# Substitutions in a minibinder against an *Acinetobacter rudis* protein

The target is a phospholipase D N-terminal domain-containing protein from *Acinetobacter rudis*.

Target sequence: MVDCGDDSDTERERAYKQYDKGTWCFPSGIASGDPRADSVVLWTRIESSNSQYMQQDIEILVEVSTVAFDDPLFTQTDLLLAHPIQVQAKYGHTVHHKLQGLVPEQYYWYRFIVGEEISVQGRTKTAPEASATTPLKFAY

Starting binder sequence: GTLYVEYDENGYVESMELDAPNVSLYKSRFRQGDKDYNKFIFVLKKDSELTLEDFLELLEEHGLDADIMVDQDGNLIIYVAVPRYSEHQ

Predicted complex (target, then binder):
Amino acid sequence: MVDCGDDSDTERERAYKQYDKGTWCFPSGIASGDPRADSVVLWTRIESSNSQYMQQDIEILVEVSTVAFDDPLFTQTDLLLAHPIQVQAKYGHTVHHKLQGLVPEQYYWYRFIVGEEISVQGRTKTAPEASATTPLKFAY
Amino acid sequence: GTLYVEYDENGYVESMELDAPNVSLYKSRFRQGDKDYNKFIFVLKKDSELTLEDFLELLEEHGLDADIMVDQDGNLIIYVAVPRYSEHQ
């Protein structure tokens, strides 16, 4: 169960509440699909515990890395891109983001951020070049 | 626009706010080695009236440095990573 808005609230922390933490979350996780040699579609859905925010469009950020975000050696140079995505209430706050300009047969890690809430990271892999001549690893 | 920076009781940057239109702010955290960091991510839209030069000047007034990326739509993605107080010190 994902609980939006479970942060503690102290007088010192109230001075730091410029971000409405816990207003939005990723209750359906993330997914990727439609891998191509140079692209993949990334998916998520966001939801707010505040019913008025569910009627509003909102921006989220996607980050894509060539190294897992939780790798101890991760650095800023491993971050391939960050891109704001407009998320519309009329489509149920679902996100289909086509990530382009990728290298074939390569792993990428991705995650989404809404304010201070960060999704789980995902891993995806681009497809081989369309011109690749080597069959799959089983009998061909 | 105005950059507001708030500090915790130990003098570390805890939060930021930028009073400017067409700028988005995100916050994340990470650990590298035995040190914790806050990572503030500013998205300056390509149509923003706040230029990169203006924003870097605001950061410099607070003694802050940034890493800069440009997305495919021409938005500036500006990363400010600062130390965060660590309880395990």

All structures and binding effects described here are computed estimates and would need to be confirmed by experiment.

## Leu25→Ile/Gln72→Leu

This variant is expected to enhance affinity over the starting binder. Ile25, on the binder's third strand, keeps leucine's contact with target Tyr19 and also reaches target Gln18. In a binder loop, Gln72 only grazes the target, whereas Leu72 packs against target Leu81 and His83, a surface that plausibly suits a nonpolar side chain. Binder Tyr79 also gains contact with target Ala82. Either substitution could account for the gain, and both enter the working design.

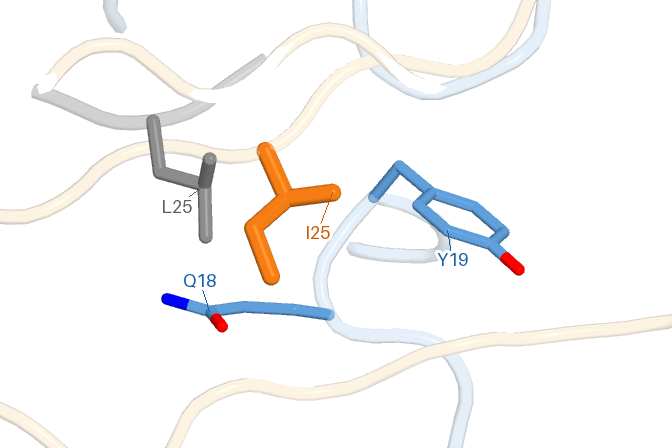
Leu25→Ile near target Gln18 and Tyr19, with the old side chain in gray, the new one in orange and target residues in blue. Each close-up shows one of several predicted models, with close polar atoms joined by dashes; the discussion ignores those that don't recur across predictions.

## Asp71→Thr/Ile77→Leu

Predicted affinity decreases, and the pair is set aside. Asp71, on the binder's fifth strand, rests against target His83 and Pro84, which the branched threonine hardly reaches. On the sixth strand, Leu77 preserves isoleucine's contact with target Ala82. Contacts also rearrange elsewhere, and binder Tyr79 loses its hydrogen bond to target Glu63. The local changes point toward position 71, without isolating it.

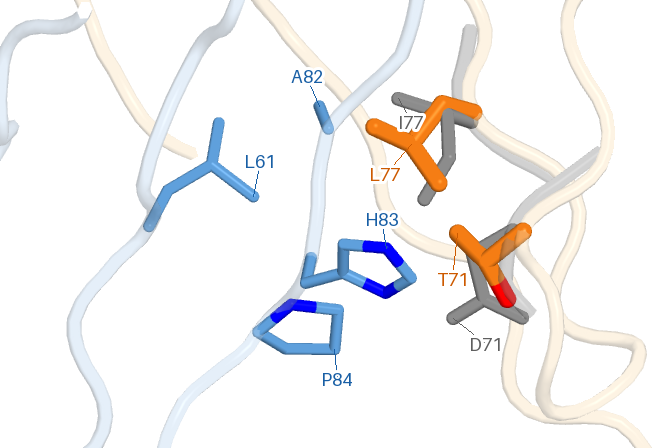
Asp71→Thr/Ile77→Leu with target Leu61, Ala82, His83 and Pro84.

## Lys39→Glu/Leu72→Gln

Together these substitutions are predicted to destabilize the complex severely, leaving no reliable binding geometry. Lys39, on the binder's fourth strand, lies near the like-charged target Arg111, so an acid might seem suitable. However, it forms a salt bridge with target Glu63 in the starting design, and glutamate could be repelled there. Gln72 also gives up the leucine that covers target Leu81 and His83. Neither change is kept.

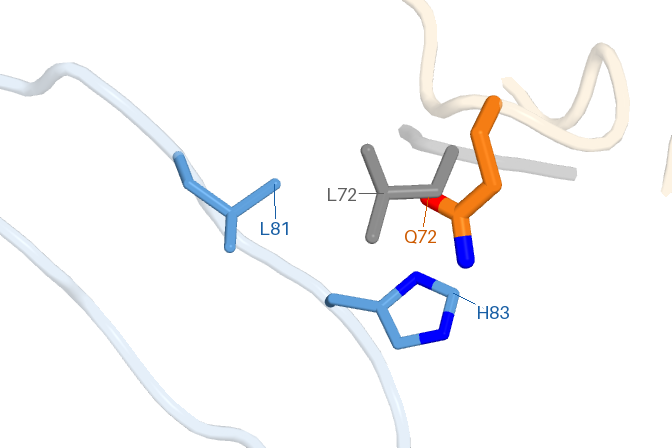
Leu72→Gln, overlaid on the earlier design's pose, with target Leu81 and His83.

## Met16→Glu/Tyr26→Phe

Predicted affinity falls sharply, and the binder cannot be placed with confidence. Met16, on its second strand, only brushes target Tyr19. Binder Tyr26, on the third, packs against target Glu59, Ile60, Leu61 and Ile113 and hydrogen-bonds to Glu59, including its backbone. Phenylalanine retains the ring but lacks the hydroxyl, a likely cost, although the new charge at position 16 may contribute. The working design is unchanged.

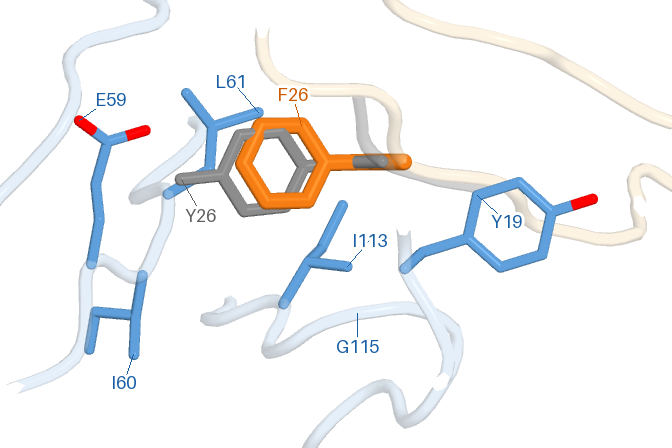
Tyr26→Phe, superimposed on the earlier pose, with target Tyr19, Glu59, Ile60, Leu61, Ile113 and Gly115.

## Ser24→Lys/Lys27→Glu

This pair is expected to reduce affinity greatly and yields no dependable model of the complex. Both positions lie on the binder's third strand. Ser24 hydrogen-bonds to target Glu59, while Lys27 lies against target Glu116 and pairs its backbone with target Gly115. Lysine may be too long to replace the serine, and Glu27 would bring an acid beside an acid. Both are discarded.

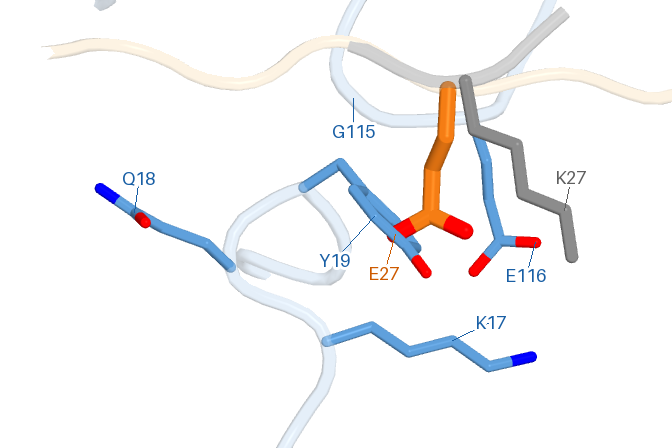
Lys27→Glu, placed on the earlier pose, with target Lys17, Gln18, Tyr19, Gly115 and Glu116.

## Lys45→Tyr

This single substitution is predicted to stabilize the complex. Lys45, in a binder loop, forms a salt bridge with target Glu59. Tyrosine replaces it with a hydrogen bond and also packs against target Glu59 and Pro84. Aromatic rings sit well on proline, and the added packing probably outweighs both the lost charge pair and a lost contact between binder Asp73 and target His83. Tyr45 joins the working design.

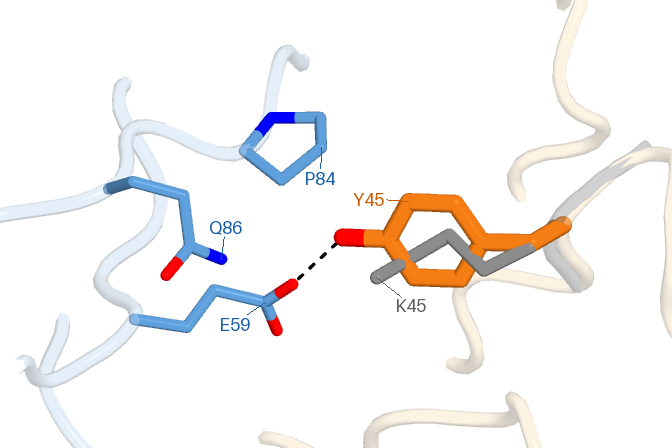
Lys45→Tyr with target Glu59, Pro84 and Gln86.

## Ile25→Ala/Lys27→Gln

The variant is expected to reduce affinity and is not retained. In the working design, binder Ile25 now only skims target Gln18 and Gly115, and alanine makes a similarly faint contact with target Tyr16. Binder Gln27 keeps the backbone hydrogen bond to target Gly115 and the packing on Glu116, while removing a positive charge near target Lys21. These contacts do not explain the decline well. Weaker attraction to target Glu116 and alanine's lower preference for strands are both possible causes.

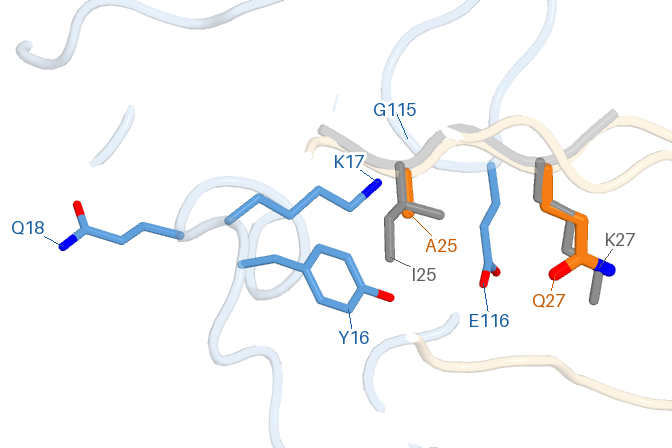
Ile25→Ala/Lys27→Gln with target Tyr16, Lys17, Gln18, Gly115 and Glu116.

## Tyr45→Val/Asp71→Gln

A large decrease in predicted affinity follows, so the pair is dropped. Binder Tyr45 and Asp71 both contact target Pro84, and they also engage target Glu59 and His83, respectively. Neither replacement holds a lasting contact, and neighboring binder Leu72 loses its packing on target Leu81 and its backbone hydrogen bond to His83. Small gains on the binder's second and third strands apparently cannot offset the loosening of this patch.

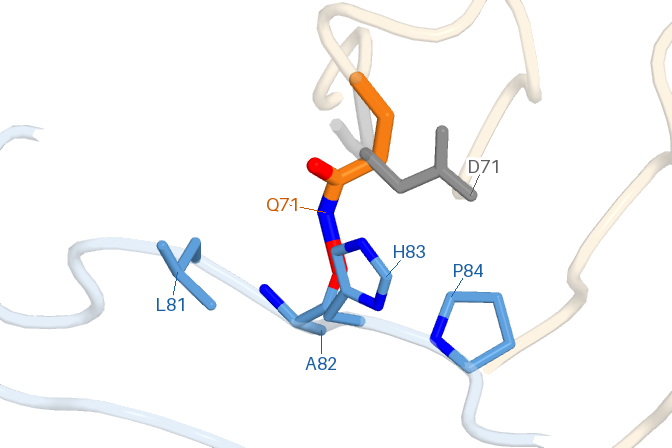
Asp71→Gln with target Leu81, Ala82, His83 and Pro84.

## Leu18→Ala/Ile25→Met

Predicted affinity is essentially unchanged. Leu18, on the binder's second strand, has only a marginal contact with target Ala15, and alanine makes no consistent one. Binder Met25 grazes target Gln18 much as isoleucine does. Both side chains seem peripheral in this pose, and the working design keeps Leu18 and Ile25.

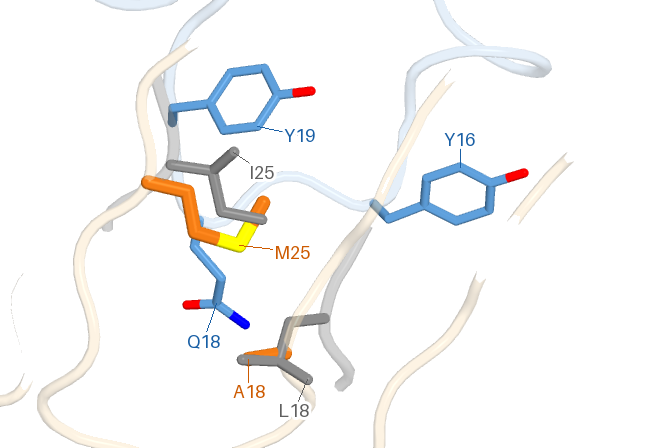
Leu18→Ala/Ile25→Met with target Tyr16, Gln18 and Tyr19.

## Tyr45→Glu/Asp67→Ser

These substitutions are predicted to destabilize the complex strongly, with no well-defined binding mode. Binder Glu45 removes the ring from target Pro84 and would face target Glu59 with a like charge. On the binder's fifth strand, Ser67 shortens a side chain that rests against Gln76 in a target helix. Repulsion at position 45 is a plausible but unisolated cause, and neither change is adopted.

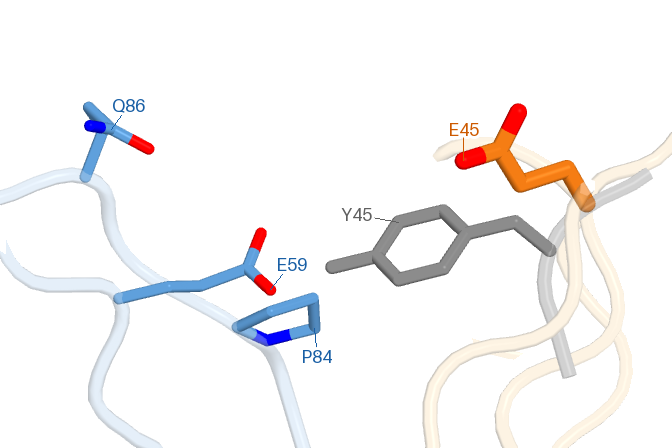
Tyr45→Glu with target Glu59, Pro84 and Gln86.

## Met16→Ile

No appreciable change in affinity is expected. Neither methionine nor isoleucine at this binder position contacts the target consistently, which fits a neutral exchange between nonpolar residues. Met16 stays.

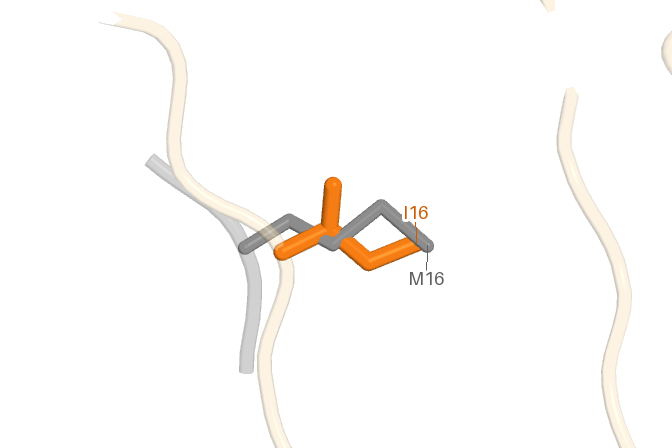
Met16→Ile, with no target residue close enough to be drawn.

## Ser24→Ile/Arg29→Met

Predicted affinity drops steeply, and the binder shifts on the target. Binder Ile24 packs against target Glu59 but cannot supply serine's hydrogen bond, and binder Tyr45 loses its packing on the same glutamate. At the other end of the binder's third strand, Arg29 and Met29 both make only glancing contact near target Ile118. Crowding a carboxylate with a nonpolar group may be the main cost, although the loss of arginine could also matter. The pair is rejected.

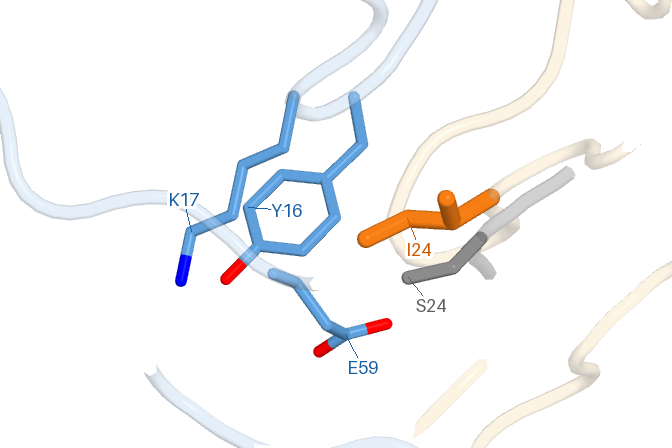
Ser24→Ile with target Tyr16, Lys17 and Glu59.

## Tyr26→Thr/Tyr79→Ala

This variant is expected to reduce affinity severely and has no credible docked arrangement. Binder Tyr26 hydrogen-bonds to target Glu59 and the Ile60 backbone while packing among target Leu61, Ile113 and Val114. Tyr79, on the binder's sixth strand, hydrogen-bonds to target Glu63 and covers target Gln76, Leu79 and Ala82. The small replacements presumably can neither fill these spaces nor reach the polar partners. Both tyrosines remain, though their separate contributions are unresolved.

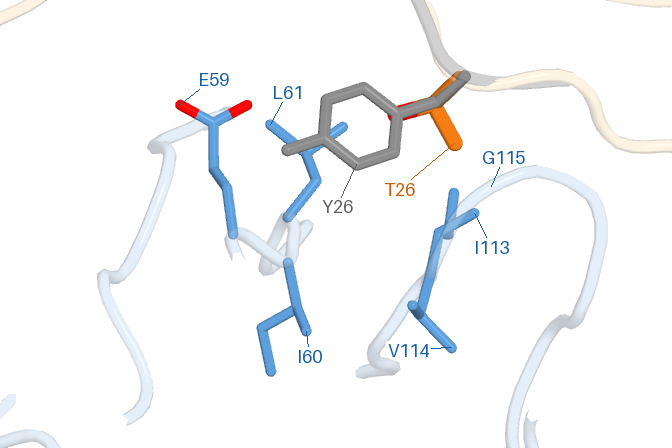
Tyr26→Thr, overlaid on the earlier pose, with target Glu59, Ile60, Leu61, Ile113, Val114 and Gly115.

## Met69→Lys

Lysine here is predicted to destabilize the complex and is not kept. Met69, on the binder's fifth strand, packs against target Leu79 and Leu81, whereas lysine only brushes Leu79. Despite some new contacts elsewhere, binder Ile77 leaves target Ala82 and binder Tyr79 loses its hydrogen bond to target Glu63. A charged tip probably suits this leucine surface poorly.

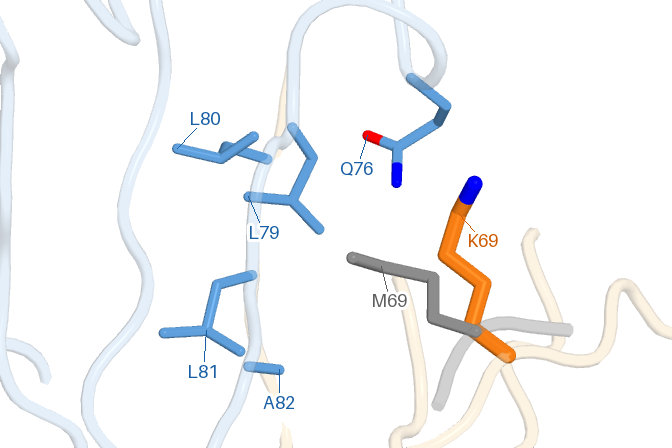
Met69→Lys with target Gln76, Leu79, Leu80, Leu81 and Ala82.

## Arg29→Ile/Asp71→Glu

Predicted affinity decreases markedly, and no trustworthy pose emerges. Binder Arg29 has little contact with the target beyond grazing Ile118. Glu71 keeps the charge of binder Asp71 but is longer, and may not fit against target His83 and Pro84. Each position has also changed in other variants with lower predicted affinity, always alongside another substitution, so the cause remains open. Both original residues stay.

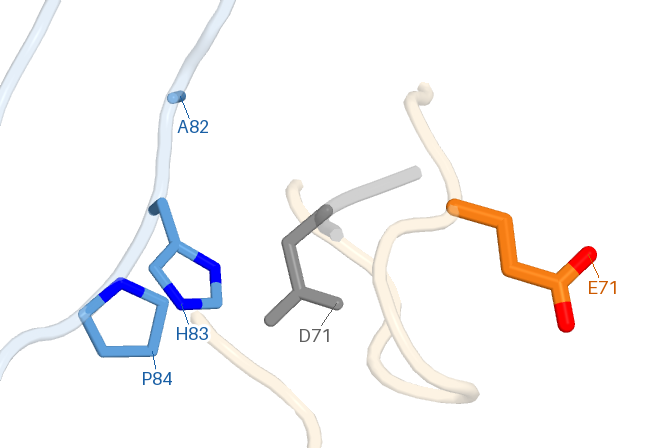
Asp71→Glu, superimposed on the earlier pose, with target Ala82, His83 and Pro84.

## Met69→Phe

Phenylalanine is expected to reduce affinity substantially. Although nonpolar, binder Phe69 loses methionine's packing on target Leu79 and Leu81 and only skims target Gln76 and Leu79. As with lysine, binder Ile77 comes away from target Ala82 and binder Ser28 from target Ile118. The two results suggest that this site needs a side chain that is both nonpolar and flexible, and Met69 is retained.

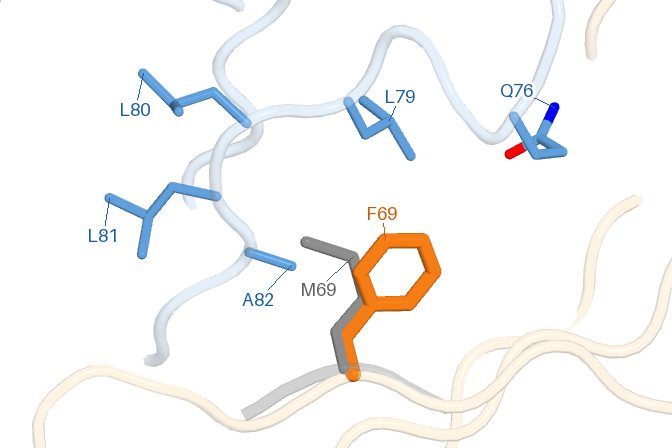
Met69→Phe with target Gln76, Leu79, Leu80, Leu81 and Ala82.

## Leu18→Ile/Ser28→Ile

Predicted affinity increases, and the binder's pose shifts. Ser28, on its third strand, contacts target Ile118, whereas Ile28 packs against both target Ile113 and Ile118. A branched nonpolar residue suits both a strand and this isoleucine surface. Binder Ile18 makes no persistent target contact, so position 28 is the likelier source of the gain, although it is not tested alone. Both substitutions are carried forward.

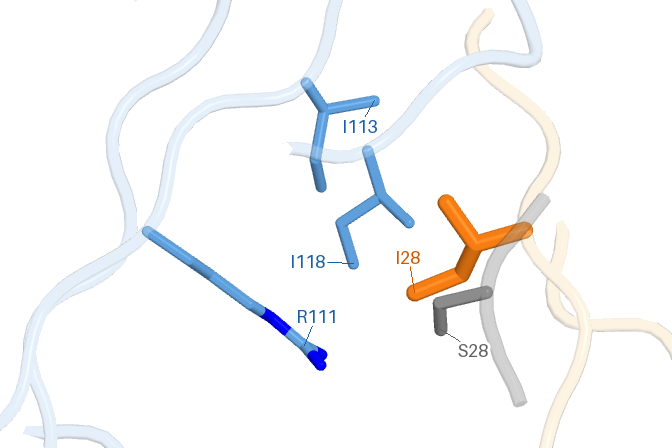
Ser28→Ile with target Arg111, Ile113 and Ile118.

## The resulting design

The best design carries Leu18→Ile/Leu25→Ile/Ser28→Ile/Lys45→Tyr/Gln72→Leu. Its predicted affinity is far higher than that of the starting binder, and its interface is modelled with confidence.

Final binder sequence: GTLYVEYDENGYVESMEIDAPNVSIYKIRFRQGDKDYNKFIFVLYKDSELTLEDFLELLEEHGLDADIMVDLDGNLIIYVAVPRYSEHQ

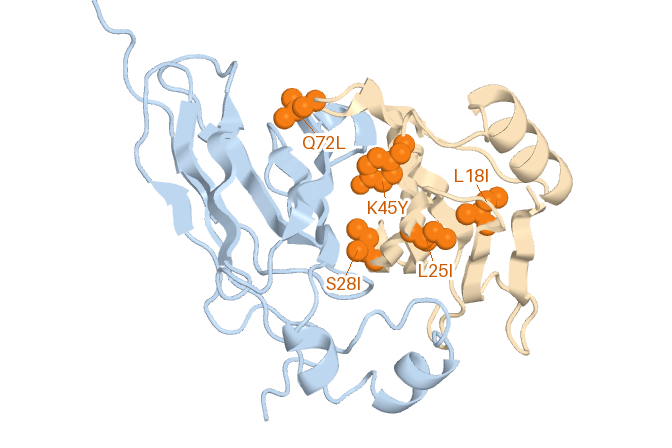
The final complex, with the target in pale blue, the binder in pale orange and side chains that differ from the start as orange spheres.

## What the predictions favor against this target

The predictions favor nonpolar coverage of the target's strands, combined with hydrogen bonds to its glutamates. Binder Tyr26 and Tyr45 each supply a ring and a hydrogen bond at target Glu59, where the small, polar binder Ser24 adds a further bond. Binder Tyr79 plays a similar role at target Glu63, and the backbone of binder Lys27 pairs with target Gly115.

Aliphatic side chains suit the nonpolar patches. Binder Ile28 covers target Ile113 and Ile118, Ile41 meets target Leu61, Met69 lies on target Leu79 and Leu81, and Leu72 spans target Leu81 and His83. The short binder Asp71 fits beside target His83 and Pro84. Binder positions 16, 18 and 25 tolerate the conservative nonpolar exchanges tried.

The clearest changes to avoid are lysine and phenylalanine at binder position 69. Paired substitutions also argue, less directly, against replacing the interface tyrosines, enlarging Ser24, altering Asp71 or Arg29, and placing acids at binder positions 27, 39 or 45, where they would lie near target glutamates.